User: How does this starting nanobody sit on its target, an OsmC-like protein from Lactobacillaceae?

Target: MAVDGSLYHTEVVNEHGLVGESFVRGNEGLALGVSSSLINSPGTNPEQFIGFALSTCFNATIGLVERGHNLKPDTVIHTAVDNLKDTTGYKFVVRCQILFHELDNEQAQQMVDEALDTCPVAKLLKANENVTFEVVDKFSF

Starting design: QVQLVESGGGLVQVGGSLRLSCVVSGSSFRYKPIGWYRQAPGKRREMVADIDFQGKTDYAGSVKGRFTISRDNAKKTSYLQMNNVKPEDTGVYYCRLVGFRPYWGQGTQVTVSS

Computed backbone of the complex, before any changes:
Amino acid sequence: MAVDGSLYHTEVVNEHGLVGESFVRGNEGLALGVSSSLINSPGTNPEQFIGFALSTCFNATIGLVERGHNLKPDTVIHTAVDNLKDTTGYKFVVRCQILFHELDNEQAQQMVDEALDTCPVAKLLKANENVTFEVVDKFSF
Amino acid sequence: QVQLVESGGGLVQVGGSLRLSCVVSGSSFRYKPIGWYRQAPGKRREMVADIDFQGKTDYAGSVKGRFTISRDNAKKTSYLQMNNVKPEDTGVYYCRLVGFRPYWGQGTQVTVSS
């Protein structure tokens, strides 16, 4: 059941962890085979789900910010997600690089700063010291 | 609260050397790129040197071969070693930490005299 005021509701189900599939419930559902990132097996993983979510949502949000400044959206995002040992279990490090083809560094940073205030995925990651966003003139990954 | 404190600026003669330090507090440091920028009077702030978490460096062409950036993760500190300084190196030097947003220090003045 959606929360009050919801504009869009979706339910993702996983029954067996890193074995089998994770799927979207309903007629337009998506099912994806999953496996542990720590074994050599086909399938996606939580690291890739984070990368997909952040890259997609943040680039879309930057596009909206650019349009609000009468700029043509023209950005590329690369997101790296690394799985590391922690004092208990594991942790992720998420590094987001954003390349603007036409903006100088100052304009680019302004677009990113505004997008960080409005992107719903970035808001979920806010105040996490393992997440970085960097305007780049070339990707290092 | 995140603070970046630069130190080591001052007066240096042409051809001399100076070492700048930037100490970061209130933030993790290990996985965050850090860099040095400078601003001369009447000019825009420009990148001088960057170092990423793996130690990969990048330099402005005007300082390549003369300046060396380094980092010490245990001390949460970046260093900028400035050798063979020139009058055009005069300006305010700022460190920048790349986090969720960029963080800037207050700057340290470097003045190169003949």

Expert: Every structure and outcome here is computed, not measured. Numbering runs sequentially along each chain.

The binder's CDR3 lies along a target strand, with G99 hydrogen bonded backbone to backbone with target F133. Binder F100 packs among target L116, A122, L125, K126, V131 and F133, while binder R101 forms a salt bridge with helical D117. In CDR1, S28 and K32 hydrogen bond to the target's loop residue E129, and Y31 rests on target L84 and V93. Framework R44 pairs with target E106.

User: Is K56R/F100W likely to gain or lose affinity?

Expert: Likely to lose it. Binder K56, in CDR2, has no lasting target contact, whereas F100 sits in a largely hydrophobic pocket. The variant has no reliable pose. Tryptophan may be too bulky there, but the two substitutions are not separated.

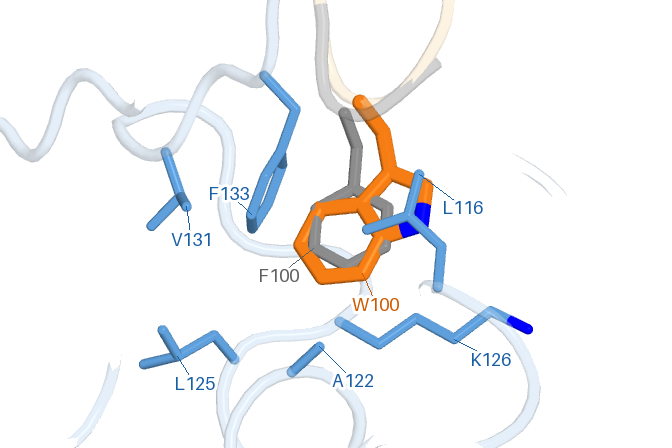
F100W beside target L116, L125 and F133, with the old side chain gray, the new one orange and target residues blue. Only one of the repeated predictions is pictured each time, with dashes for its possible hydrogen bonds; the description keeps to bonds found in a majority of the models.

User: Up, down or flat: binding after P33F/F53Y?

Expert: Down, by prediction. Binder P33 in CDR1 only grazes target E134, and F53 in CDR2 packs against target R95. The variant cannot be placed with confidence. Replacing proline might loosen the loop, though either change could be responsible. The starting design remains the baseline.

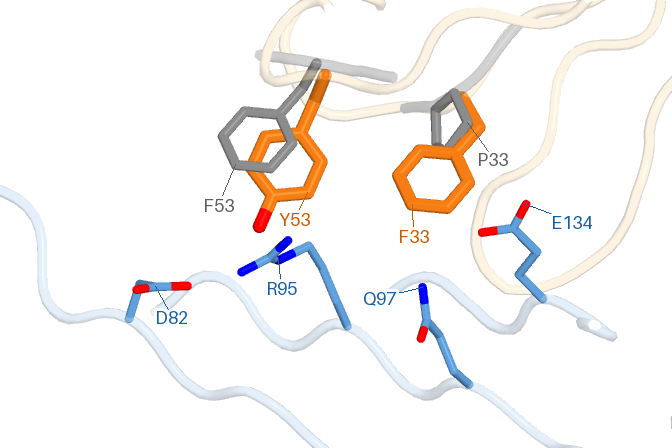
P33F/F53Y laid onto the earlier pose, near target R95 and E134.

User: How does R30W alter the interaction?

Expert: The predicted interaction is greatly enhanced. Binder R30 in CDR1 has no stable contact, but W30 packs on L84 in a target strand. Binder Y31 gives up L84 and gains a hydrogen bond to the backbone of target E129. A broad aromatic ring probably covers the leucine better than a flexible, charged arginine can. This variant becomes the baseline.

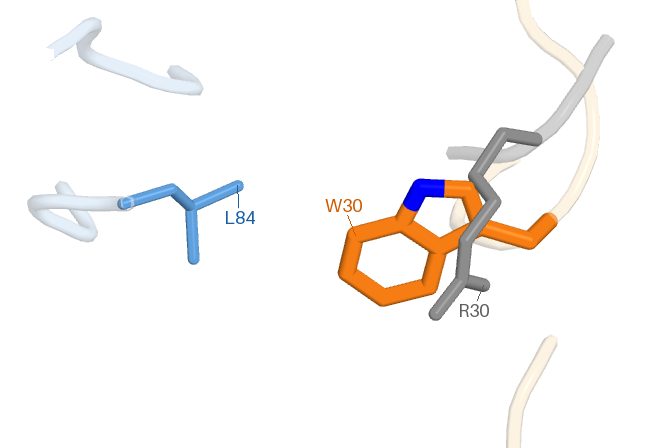
R30W with target L84.

User: Suppose G99L were present. Would this be a poorer binder?

Expert: Yes, it is expected to be much poorer. G99 makes CDR3's backbone hydrogen bond with target F133, and with leucine no dependable pose emerges. The chains come close here, so a large side chain plausibly pushes them apart.

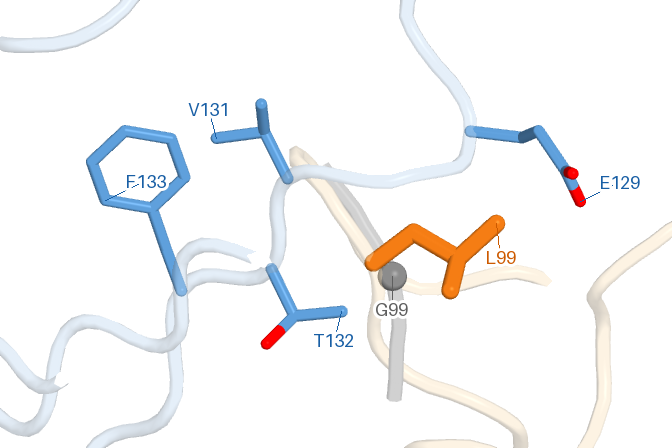
G99L laid onto the earlier pose, near target V131, T132 and F133.

User: Up, down or flat for R96Y/G99Y?

Expert: Far down, in the prediction. Binder R96 in CDR3 only brushes target Q109, while G99 pairs with the target strand. The variant's position on the target is uncertain. Crowding at 99 would fit the leucine result, although R96Y may contribute.

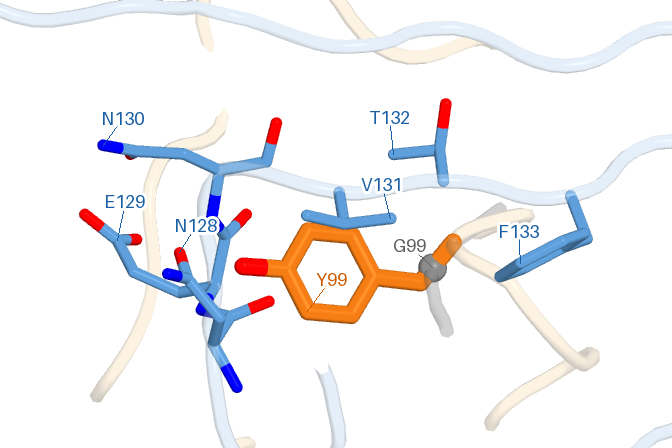
G99Y laid onto the earlier pose, near target E129, V131 and F133.

User: Compared with the baseline, does F100L improve binding?

Expert: No, predicted binding declines sharply. Besides filling its pocket, the baseline's F100 makes a backbone hydrogen bond with target V131. Leucine yields no trustworthy pose. It is hydrophobic too, which suggests that the pocket needs the size or flat shape of the ring.

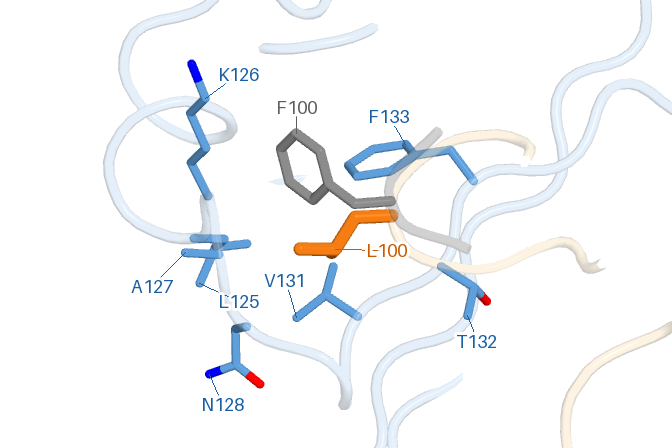
F100L laid onto the earlier pose, near target L125, K126 and F133.

User: Would F100V/R101S gain or lose affinity?

Expert: It is likely to lose a great deal. Binder R101 packs on target L116, hydrogen bonds to the D113 backbone and pairs with D117. Serine lacks that reach and charge, and valine is much smaller than F100. No convincing pose results, and the loss cannot be divided between them.

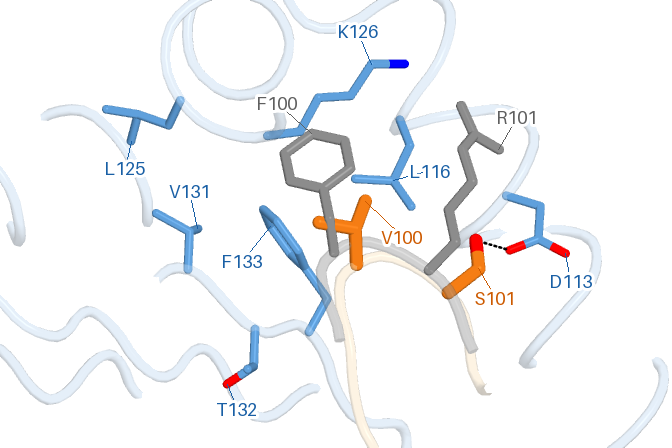
F100V/R101S with target D113, L116, L125 and F133.

User: Which way does binding go after S27R/F100L?

Expert: Steeply down, as modelled. Binder S27 in CDR1 hardly reaches target E129. Arginine could in principle pair with that acid, but the variant has no reliable placement. F100L alone does the same, so this says little about S27R.

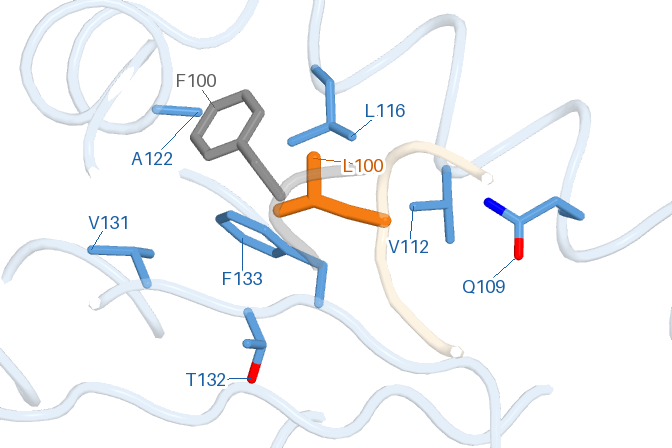
F100L laid onto the earlier pose, near target L116, A122 and F133.

User: What does F100A do to the interaction?

Expert: The computed interaction is greatly diminished. Alanine removes the ring that lies between the target's helical residues and its strand, and no clear pose remains. A methyl group presumably leaves the pocket mostly empty.

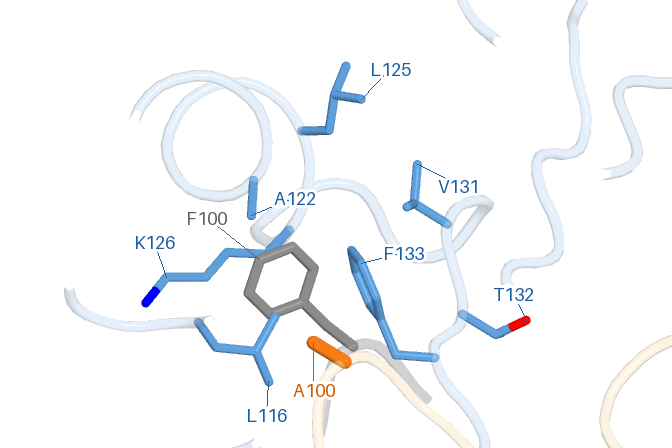
F100A with target L116, A122, L125 and F133.

User: With Y31H, would the binder be poorer?

Expert: Yes, it is predicted to be poorer. Like tyrosine, H31 in CDR1 packs on target V93 and hydrogen bonds to the E129 backbone, and binder S28 even adds packing on E129. These contacts do not explain the decline. The smaller, more polar ring may cover the surface less well.

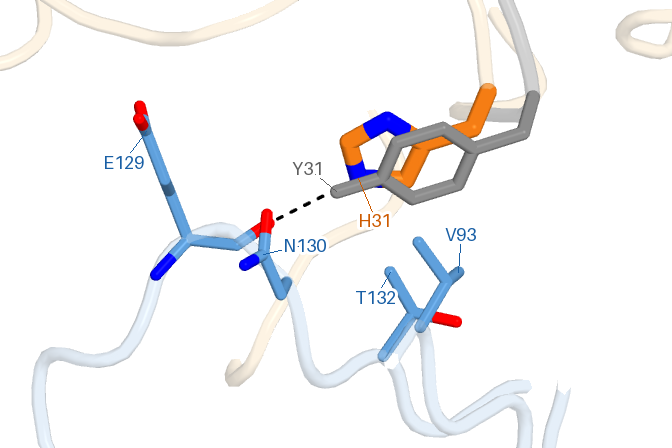
Y31H with target V93, E129 and T132.

User: Is binding up, down or flat with Y31Q/P102M?

Expert: The prediction is down. Binder Q31 keeps tyrosine's contacts with target V93 and E129 and adds a hydrogen bond to N130. In CDR3, M102 packs on target Q109 as proline does. An extra hydrogen bond therefore guarantees nothing. Losing the aromatic ring may be the cost, but P102M could share the blame.

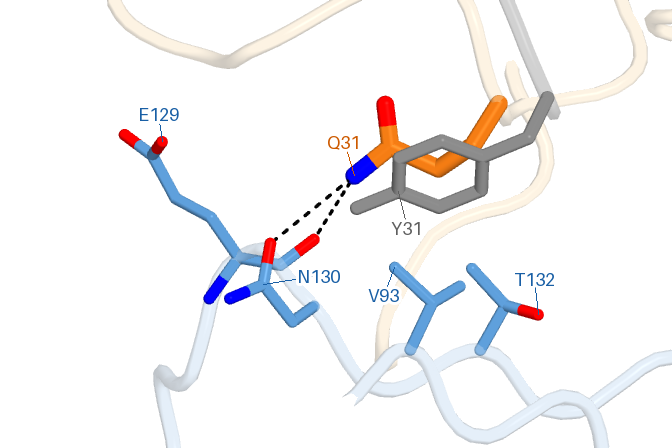
Y31Q with target V93, E129 and N130.

User: Does Y31R bind better than the baseline?

Expert: No, modelled binding falls a long way. Tyrosine's contacts with target V93 and E129 give way to an uncertain pose. Taken with histidine and glutamine, this suggests that the site prefers a large, uncharged ring, despite the nearby acid. The baseline still carries only R30W.

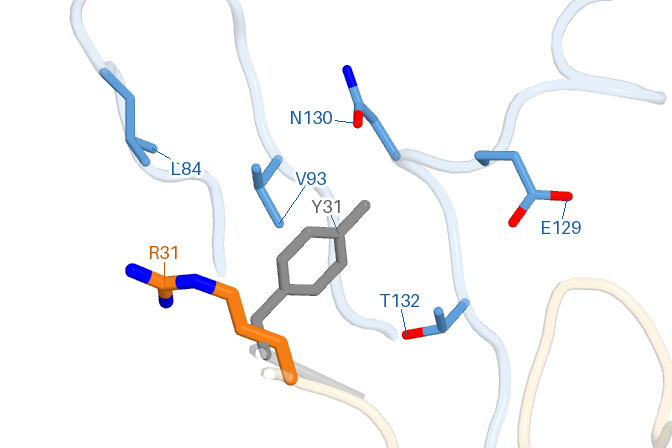
Y31R with target L84, V93 and E129.

User: Is a gain or a loss of affinity likelier for G55L/P102T?

Expert: A gain is likelier. Position 55 in the binder's CDR2 has no persistent target contact before or after. Where P102 only packs against the target's helical Q109, T102 hydrogen bonds to it, and binder S28 picks up a bond to the E129 backbone. A small polar residue plausibly suits the glutamine's amide, though neither substitution is tested alone. Both join the baseline.

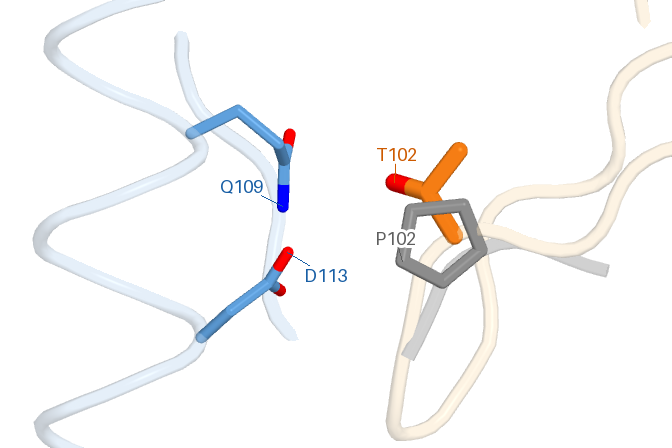
P102T with target Q109 and D113.

User: And binding after S28V/G99A: up, down or flat?

Expert: Up, according to the prediction. Binder V28 loses serine's hydrogen bond to the backbone of target E129, but keeps the one made by its own backbone and packs on that residue. A99 preserves the pairing with target F133, so a methyl group appears to fit where larger groups do not.

CDR1 also gains contacts: S27 hydrogen bonds to target E129, K32 forms a salt bridge with it, and Y31 bonds to the V131 backbone. The loop may be seated better, but the credit belongs to the pair, and both are carried forward.

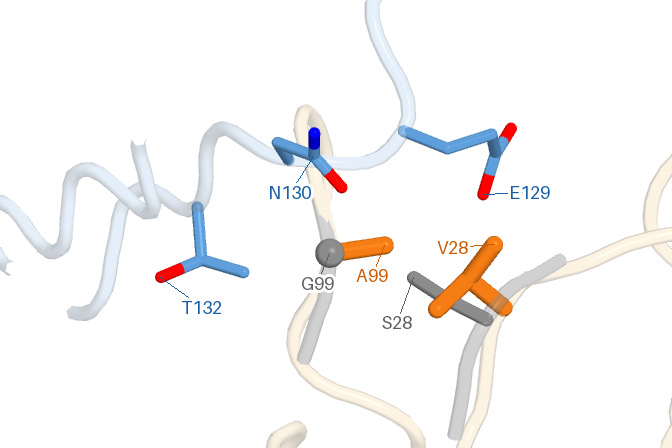
S28V/G99A with target E129, N130 and T132.

User: How does F100Q change the interaction?

Expert: It is predicted to weaken it severely. The baseline's F100 still occupies the pocket and bonds to the target V131 backbone, while glutamine gives no credible pose. A polar amide is probably costly to bury among these hydrophobic side chains.

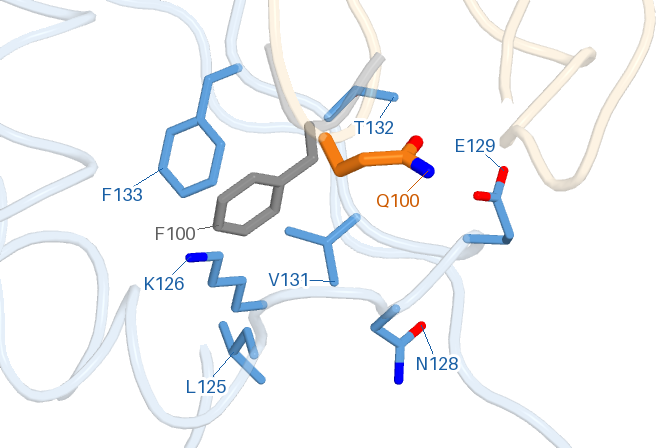
F100Q laid onto the earlier pose, near target L125, V131 and F133.

User: Suppose A99L/F100W were present. Would binding be poorer?

Expert: Yes, far poorer by prediction. Both residues that pair with the target strand, at F133 and V131, become bulkier, and the binder cannot be confidently placed. Leucine at 99 is already damaging alone, so tryptophan's own effect stays unresolved.

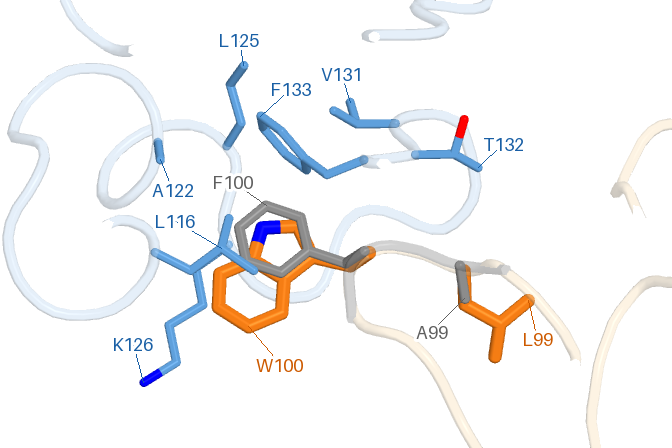
A99L/F100W with target L116, L125, V131 and F133.

User: Which design is best overall, and what does this target want?

Expert: The best carries S28V/R30W/G55L/G99A/P102T. It has a confidently modelled interface and is predicted to bind far better than the start.

Final design: QVQLVESGGGLVQVGGSLRLSCVVSGSVFWYKPIGWYRQAPGKRREMVADIDFQLKTDYAGSVKGRFTISRDNAKKTSYLQMNNVKPEDTGVYYCRLVAFRTYWGQGTQVTVSS

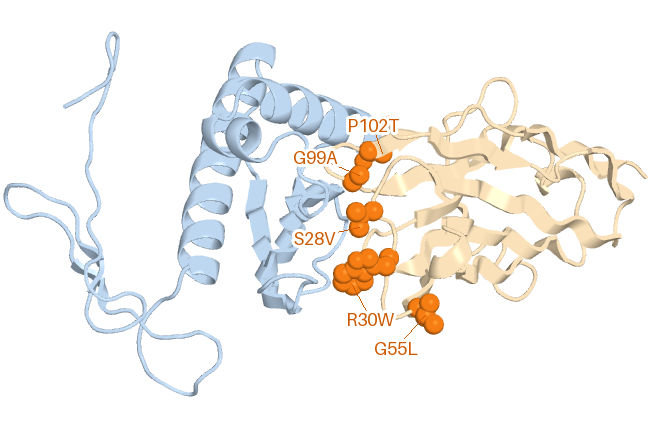
The final complex, with the target pale blue, the binder pale orange and the side chains that differ from the start as orange spheres.

The predictions favor a CDR3 that pairs its backbone with target V131 and F133, using glycine or alanine at 99 and phenylalanine at 100 to fill the pocket by target L116, A122 and L125. In CDR1 they favor tryptophan at 30 over target L84, tyrosine at 31 over V93, and S27, V28 and K32 gathered around E129.

Threonine at 102 appears to suit target Q109, though it and V28 are each supported only as part of a pair. Binder R101 and R44 meet the target's acidic D117 and E106, but their individual worth is untested.

The predictions argue against bulk at 99, smaller or polar replacements at 100, and histidine, glutamine or arginine at 31. Tryptophan at 100 appears only in paired variants, both predicted to bind worse.